Side-chain changes in a minibinder against a HEAT repeat protein

The surface that this 71-residue minibinder covers belongs to a HEAT repeat domain-containing protein from Streptomycetaceae. It is mostly helical, with one region rich in aspartate and glutamate, another rich in arginine, and aromatic and aliphatic side chains among them. All structures and binding effects described here are computed, and none is measured.

Target sequence: MTHSHSHGSRSRSEQQHPCELPPCRTLLERTDWASLATACGTGESLPVALALLTSPDPLVRESALRDALEPVTHQNSIYEATVPVALYVSAVLGHPDITAGDFDGEPGAPANRPTLVRLLDWLGDTAYDADDACFALAEHPCGEGCRDDGCLDEDTEMRAFRDARPAFFSAVRPLLAHHVADVRHAALVAAVPLVEHPLLTPHQTDLAGHAGRLLATSTDRRHRDRALDALKAWGHDTSELEDASDIAARERYALLRAARASSEGDWAGGGYSADPPF

Starting binder sequence: MRFFSYFRRKVLMMAKHLRWHDRNKDQIEQAKYLLDQLRSSDEADNPDVQELIELVEAILEFLEEDAEEED

Backbone model:
Amino acid sequence: MTHSHSHGSRSRSEQQHPCELPPCRTLLERTDWASLATACGTGESLPVALALLTSPDPLVRESALRDALEPVTHQNSIYEATVPVALYVSAVLGHPDITAGDFDGEPGAPANRPTLVRLLDWLGDTAYDADDACFALAEHPCGEGCRDDGCLDEDTEMRAFRDARPAFFSAVRPLLAHHVADVRHAALVAAVPLVEHPLLTPHQTDLAGHAGRLLATSTDRRHRDRALDALKAWGHDTSELEDASDIAARERYALLRAARASSEGDWAGGGYSADPPF
Amino acid sequence: MRFFSYFRRKVLMMAKHLRWHDRNKDQIEQAKYLLDQLRSSDEADNPDVQELIELVEAILEFLEEDAEEED
């Protein structure tokens, strides 16, 4: 009777500490992938696809990216398989064929973006789907006191992802010093939602420096927007860091922000005082 | 209502990610899908659902304006 003497405080919320990042082979062997839900069934195909992410052949890695990540990417949702996939992705970010390959002058380099950048982009986008703002939405899907029993599964997996953010960050952090700018920028953008975790908030000052350097050179709309939003959330004045394209994008977004804020206010009782931060 | 909670979350998540994912033509198709589902729902006359419809319409307009500027 493993649960008859349940120590409830240690059951689910106190499982294996998410700050640990096991070796990638251990993750493949330890995880029961076939029992894990994805966007399109269960995860029995994932271990083969994940193992191919470290193939020395860039074309094989390209197919593996699709096969391993698309099942856990749909509809901005966190699935049962998402956390194990994110742990595996984090564990391979330092792999020699991932870290060193696919950049200028490499024989056989694919025409597409490097595998390392693709993995960082996926991890960051997934972490963004589980950030504090999204978590607040999951807790109050139709307002307090509403029926939220159908949200428990998503809430559980999102909470598990959020608890694992220190493990993900431990793999991303070294890449902030990578010699390729595209990697440094992708690492910064991935790190931003991760450092909302209480254990990681001390890193926000260092990341603000990286954000400023990104804004000095990057023309990528997505990267610039995430860097600017992070700096603002951390209390920095960004007016001297914005260029004309940043201002134009903000103005184009302004109508949508107003419509979104009005919709959010209705289910919070007509005010924006407490819910949700975005 | 489970219909409302589900679609409210999906629409607000789409709006949240719009600035960072707006070059994906799949977002236009997803917005059109959500709009069709909301408009065809038995709950379409519900004021809360009408506000979601308005938000999806704003998202779709934003995405279509962005596509026009790229031409």

Design 1 puts arginine in place of Lys16, glutamine in place of Arg19 and proline in place of Asp48. In the binder's first helix, Lys16 forms a salt bridge with target Asp131, and Arg19 with target Asp225 and Asp229. Asp48, in the third helix, has no lasting contact. Is this better than the start, worse or a tie?

Prediction: Better, and the changes are kept. The binder shifts. Arg16 retains the salt bridge despite nearing target Arg260, Gln19 hydrogen-bonds to target Asp229, and Pro48 rests against target Trp267. Arginine's broad charged group may suit the site, but no single change can be credited.

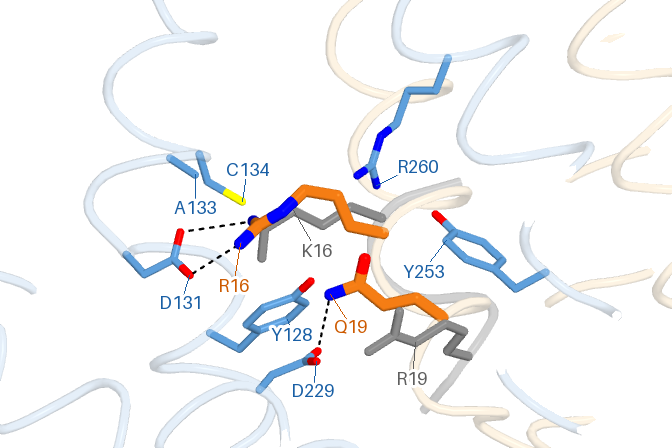
Arginine in place of Lys16 and glutamine in place of Arg19, with old side chains gray, new ones orange and target residues, including Asp131 and Asp229, blue. Here and below, any dashes link polar atoms that lie close in one sampled model; the discussion ignores those that don't recur across predictions.

Design 2 puts serine in place of Phe3, a loop residue with no stable contact, and lysine in place of His17, which hydrogen-bonds from the first helix to target Asn76 and Asp129. Does this help or harm binding compared with the best design so far?

Prediction: It helps, and both changes carry forward. Lys17 keeps the bond to Asn76, lies against target Tyr128 and forms a salt bridge with Asp129, while Ser3 only grazes the target. A full positive charge beside an aspartate is a plausible reason, though it is not tested alone.

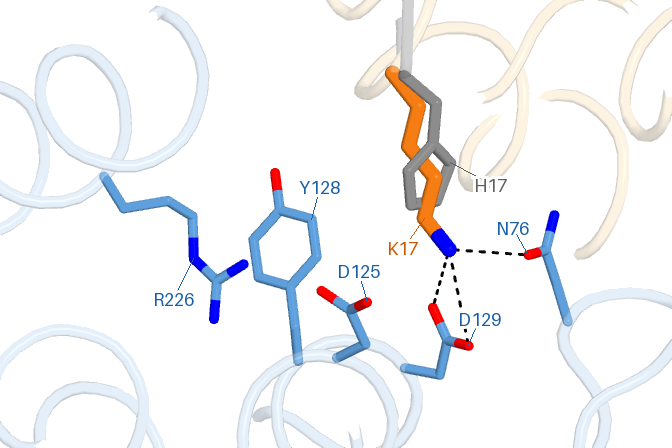
Lysine in place of His17, with target Asn76, Asp125, Tyr128 and Asp129.

Design 3 puts alanine in place of Arg8, which brushes target Leu137 and His140 from the first helix, and valine in place of Glu54, a third-helix residue without a regular partner. Does it gain or lose affinity?

Prediction: It loses a great deal, and design 2 stays. Val54 meets target Arg260, but the binder moves, and its Arg9 and Arg16 lose hydrogen bonds to the target backbone. That rearrangement may be the cost, and either change could cause it.

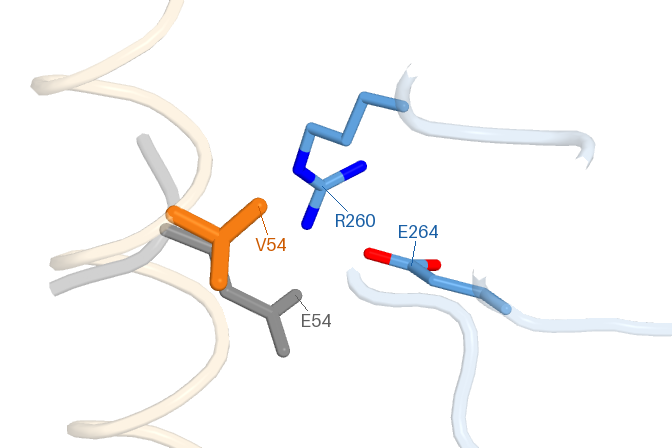
Valine in place of Glu54, with target Arg260 and Glu264 and the old binder overlaid on the new pose.

Design 4 puts valine in place of Leu18, proline in place of Gln19 and arginine in place of Asp22. Late in the first helix, Leu18 touches target Tyr253 and Leu256, and Gln19 touches Tyr253. Asp22, in the following loop, has no lasting contact. Is the combination favourable or unfavourable for binding?

Prediction: Favourable, making this the best design so far. Val18 and Pro19 keep the same partners, and binder Leu12 gains contact with target Arg260. Arg22 approaches the like charge of target Arg252, so the contacts offer no clear explanation for the gain.

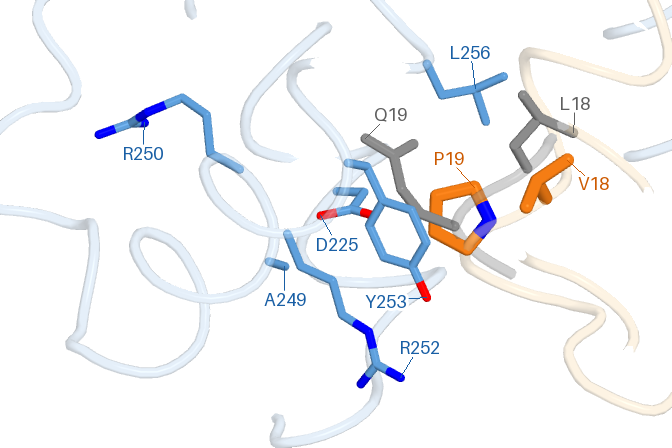
Proline in place of Gln19 and valine in place of Leu18, with target Tyr253 and Leu256.

Design 5 puts phenylalanine in place of Arg9, lysine in place of Met13 and threonine in place of Trp20, all in the first helix. Arg9 pairs with target Asp155, Met13 touches target Asn76, Asp129 and Cys134, and Trp20 lies among target Tyr128, Arg221, Arg222, Asp225 and Arg226. Should binding rise or fall?

Prediction: Fall, most likely, so design 4 stays. Phe9 keeps a nonpolar patch around target Leu137 but gives up the salt bridge, while Lys13 pairs with target Glu154. Thr20 hydrogen-bonds to Arg226 but no longer reaches Tyr128 or Arg221. Threonine may be too small to replace the indole ring.

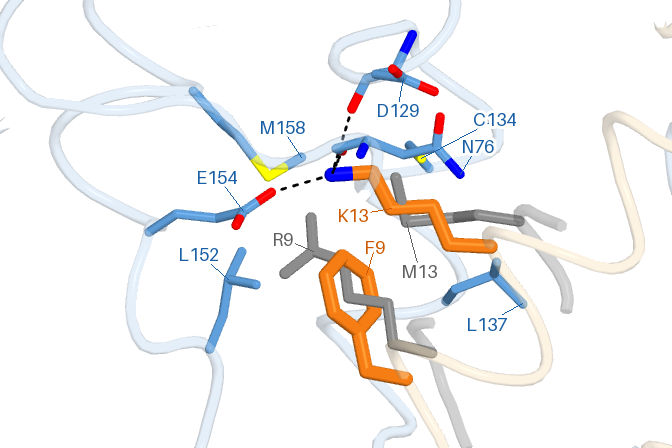
Phenylalanine in place of Arg9 and lysine in place of Met13, with target Asp129, Leu137 and Glu154.

Design 6 puts asparagine in place of Lys10, tyrosine in place of Lys17 and histidine in place of Tyr33. In the first helix, Lys10 pairs with target Glu154, and Lys17 with target Asp125 and Asp129. Tyr33, in the second, skims target Gln75. Better, worse or a tie?

Prediction: Far worse, and the changes are dropped. The binder repositions, and the salt bridges of both lysines disappear, although Tyr17 hydrogen-bonds to Asp129. Asn10 hardly reaches the target, and His33 has no stable contact. Losing positive charge beside these acids is the likely cost.

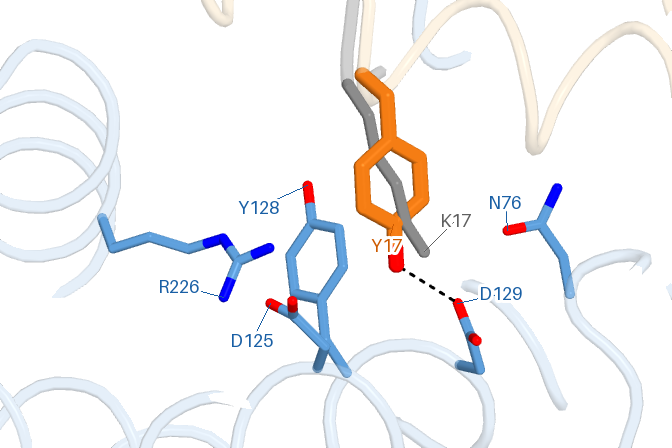
Tyrosine in place of Lys17, with target Asn76, Asp125, Tyr128 and Asp129.

Design 7 puts lysine in place of Met13, glutamate in place of Gln30 and lysine in place of Glu51. Met13 sits against target Asn76, Asp129 and Cys134, second-helix Gln30 bonds to the backbone of target Gln75, and third-helix Glu51 grazes target Ser263. Does this help or harm binding?

Prediction: Neither, really, and design 4 stays. Glu30 still bonds to Gln75, and Lys51 pairs with target Asp266. Lys13 gains a salt bridge to target Glu154 as binder Lys10 loses its own, so one lysine may simply replace the other.

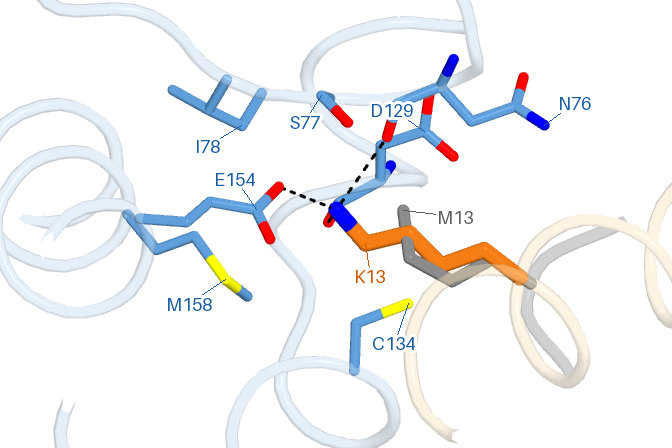
Lysine in place of Met13, with target Asn76, Asp129, Cys134 and Glu154.

Design 8 puts phenylalanine in place of Arg9, lysine in place of Met13 and leucine in place of Phe62. Arg9 pairs with target Asp155, Met13 lies by target Cys134, and third-helix Phe62 covers target Tyr253 and Leu256. Is affinity gained or lost?

Prediction: Neither gain nor loss, so nothing is kept. Phe9 lies against target Leu137, Ala138 and Met158, Lys13 again takes target Glu154 from binder Lys10, and Leu62 retains both partners. Design 5 shares the first two changes, which points to Thr20 as its weakness, unless Leu62 compensates here.

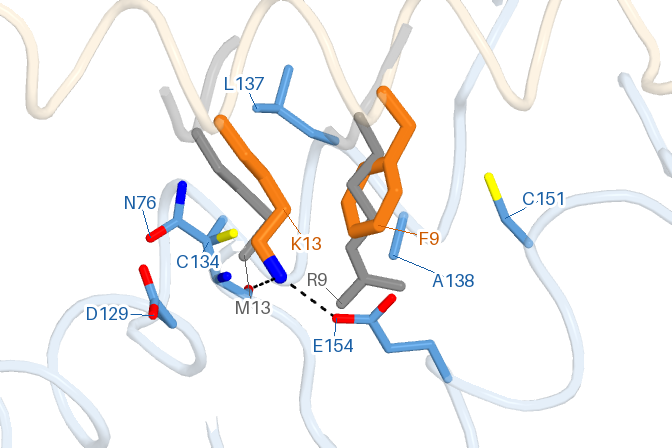
Phenylalanine in place of Arg9 and lysine in place of Met13, with target Cys134, Leu137, Ala138 and Glu154.

Design 9 puts phenylalanine in place of Tyr6, serine in place of Arg16 and valine in place of Ala58. First-helix Tyr6 touches target Glu154, Arg16 engages target Asp131 and the backbone of Tyr128, and third-helix Ala58 brushes target Leu256. Is this favourable or unfavourable?

Prediction: Strongly unfavourable, and it is set aside. Phe6 and Val58 touch the same neighbours, but Ser16 reaches only target Arg260, and the binder shifts. Serine probably lacks the length and charge to anchor this site.

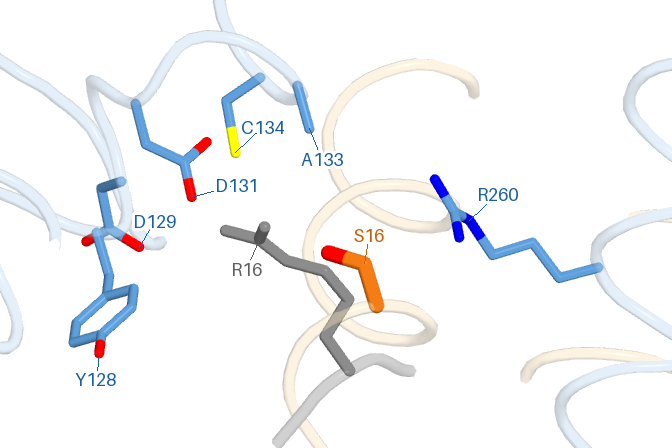
Serine in place of Arg16, with target Tyr128, Asp131 and Arg260.

Design 10 puts isoleucine in place of Arg16, histidine in place of Glu51 and aspartate in place of Glu70. Arg16 holds target Tyr128 and Asp131, Glu51 skims target Ser263, and Glu70, in the tail, has no regular partner. Would this raise or lower binding?

Prediction: Lower it sharply, most likely, so design 4 stays. His51 bonds to target Ser263 and Asp266, while Ile16 touches only target Leu137 and Arg260. The binder moves, and its Lys17 leaves target Asp129 for Asp131. Nonpolar bulk seems a poor substitute for arginine's polar contacts.

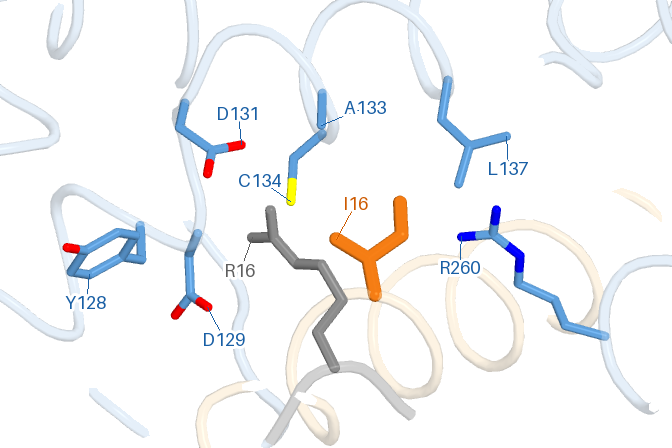
Isoleucine in place of Arg16, with target Asp131, Leu137 and Arg260.

Design 11 puts histidine in place of Ser5, tryptophan in place of Ile59 and glutamine in place of Glu70. First-helix Ser5 lightly touches the target loop around Cys151, third-helix Ile59 grazes target Leu256, and Glu70 has no lasting contact. Better, worse or a tie?

Prediction: Worse, and the changes are dropped. His5 settles against target His140 and Cys151, Trp59 meets Leu256, and Gln70 stays free. Binder Gln30 loses its hydrogen bond to target Gln75, but the contacts do not clearly account for the decline.

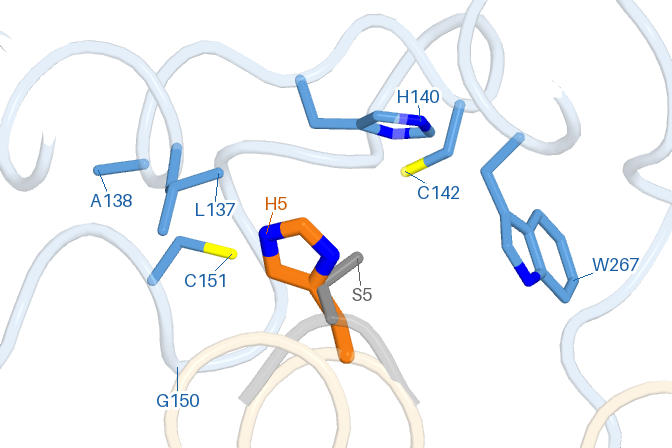
Histidine in place of Ser5, with target His140, Cys142 and Cys151.

Design 12 puts tyrosine in place of Lys17, tyrosine in place of Phe62 and aspartate in place of Glu70. Lys17 bridges target Asp125 and Asp129, Phe62 rests on target Tyr253 and Leu256, and Glu70 has no stable partner. Does this help or harm binding?

Prediction: It harms binding greatly, and design 4 stays. Tyr17 offers the two aspartates hydrogen bonds instead of salt bridges, Tyr62 bonds to Tyr253, and Asp70 remains free. Together with design 6, this suggests that charge matters at position 17, though neither design isolates it.

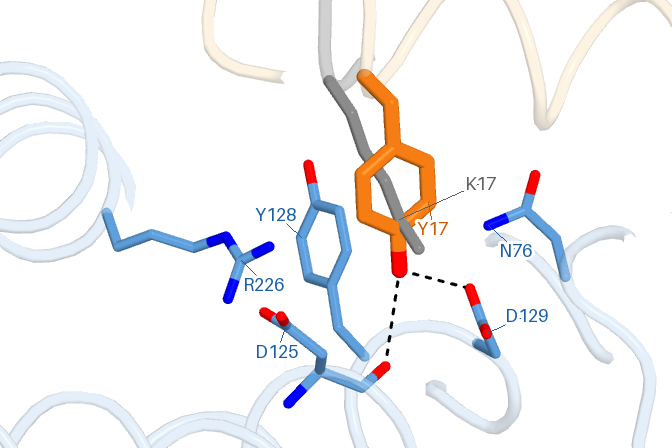
Tyrosine in place of Lys17, with target Asp125, Tyr128 and Asp129.

Design 13 puts proline in place of Lys10, phenylalanine in place of Ala15 and histidine in place of Glu51. Lys10 engages target Asn76, Ser77 and Glu154, first-helix Ala15 touches target Arg260, and Glu51 brushes target Ser263. Does it gain or lose affinity?

Prediction: It loses affinity and is not kept. Phe15 spreads over target Tyr253, Leu256, Arg257 and Arg260, and His51 reaches target Trp267. Pro10 forfeits the lysine's polar contacts and may strain the helix, which could outweigh the added packing.

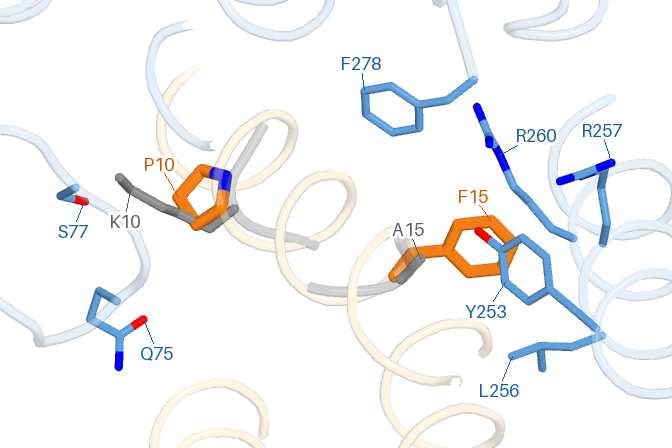
Phenylalanine in place of Ala15 and proline in place of Lys10, with target Ser77, Tyr253 and Arg260.

Design 14 puts leucine in place of Phe4, glutamine in place of Pro19 and phenylalanine in place of Trp20. Along the first helix, Phe4 touches target Trp267, Pro19 touches target Tyr253, and Trp20 hydrogen-bonds to target Asp225 amid the arginines. Is this favourable or unfavourable?

Prediction: Unfavourable, and design 4 stays. Leu4 and Gln19 keep those partners. Phe20 cannot donate the hydrogen bond and loses target Arg221 and Arg222, so, as in design 5, the site appears to prefer tryptophan.

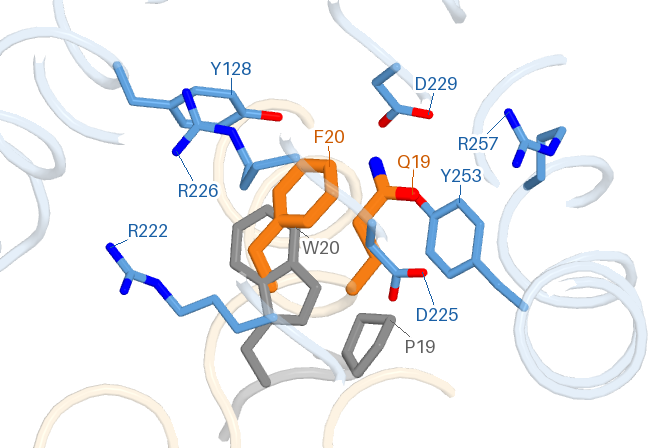
Phenylalanine in place of Trp20 and glutamine in place of Pro19, with target Arg222, Asp225 and Tyr253.

Design 15 puts serine in place of Ala15, which rests on target Arg260, and serine in place of His21, a loop residue without a lasting contact. Should binding rise or fall?

Prediction: Fall, most likely, so neither change is kept. Ser15 only skims target Leu256 and Arg260, Ser21 stays free, and binder Trp20 loses its bond to target Asp225. Serine favours helices less than alanine does and may loosen this segment.

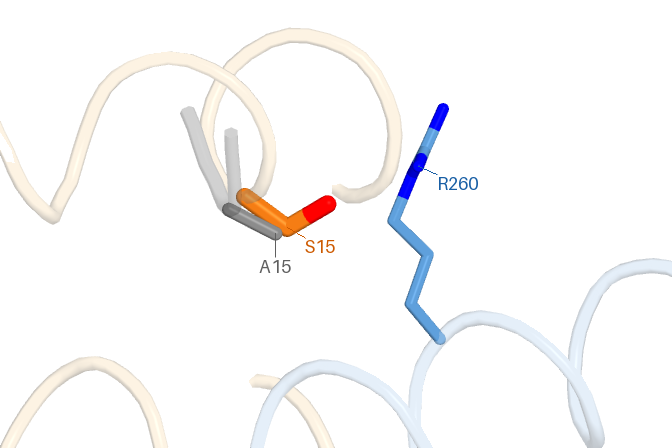
Serine in place of Ala15, with target Arg260.

Design 16 puts tryptophan in place of Tyr6, leucine in place of Arg9 and methionine in place of Arg16. Tyr6 lies against target Glu154, while Arg9 and Arg16 pair with target Asp155 and Asp131, respectively. Better, worse or a tie?

Prediction: Far worse, and it is set aside. The binder shifts, and none of the new side chains holds a stable contact. Since design 8 tolerates losing Arg9, the loss of Arg16 is the stronger suspect.

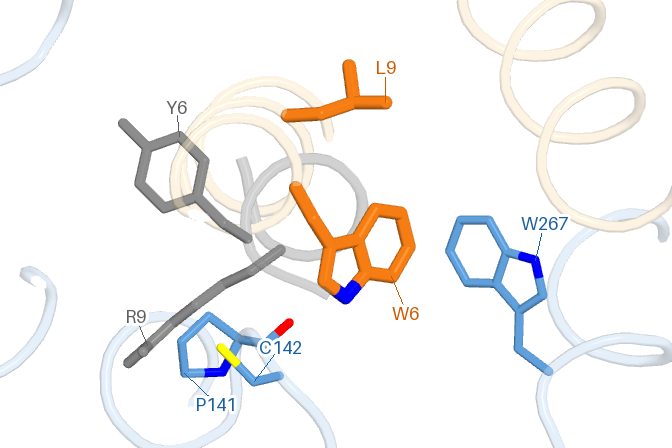
Leucine in place of Arg9 and tryptophan in place of Tyr6, with target Pro141, Cys142 and Trp267 and the old binder overlaid on the new pose.

The best overall is design 4, predicted to bind far better than the start. It carries Ser3, Arg16, Lys17, Val18, Pro19, Arg22 and Pro48.

Final binder sequence: MRSFSYFRRKVLMMARKVPWHRRNKDQIEQAKYLLDQLRSSDEADNPPVQELIELVEAILEFLEEDAEEED

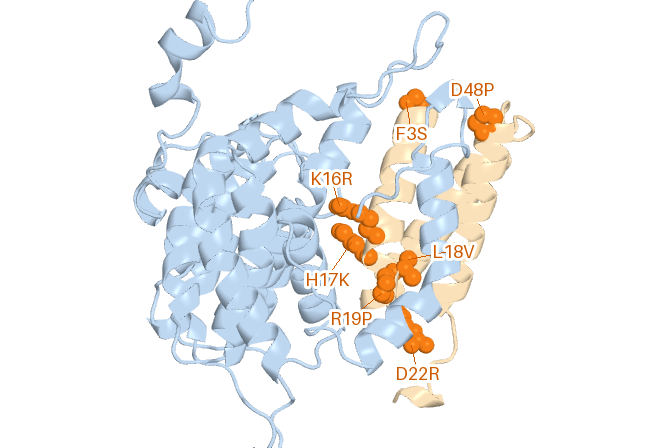
The whole final complex, with the target pale blue, the binder pale orange and side chains that differ from the start as orange spheres.

The predictions favour a first helix that offers long, positive side chains to the target's acids: Arg16 for Asp131, Lys17 for Asp125 and Asp129, and Lys10 for Glu154. They also favour tryptophan at binder position 20, where it can lie among target arginines and bond to Asp225, and alanine at position 15. Nonpolar binder residues at 18, 19 and 62 cover the patch formed by target Tyr253 and Leu256, while phenylalanine at 9, lysine at 13 and leucine at 62 are tolerated together.

Because the changes come in groups, these preferences are inferences. The predictions argue most consistently against uncharged residues at binder positions 16 and 17, and also against replacing Lys10, shrinking Trp20 or counting on extra peripheral packing to make up for a lost central salt bridge.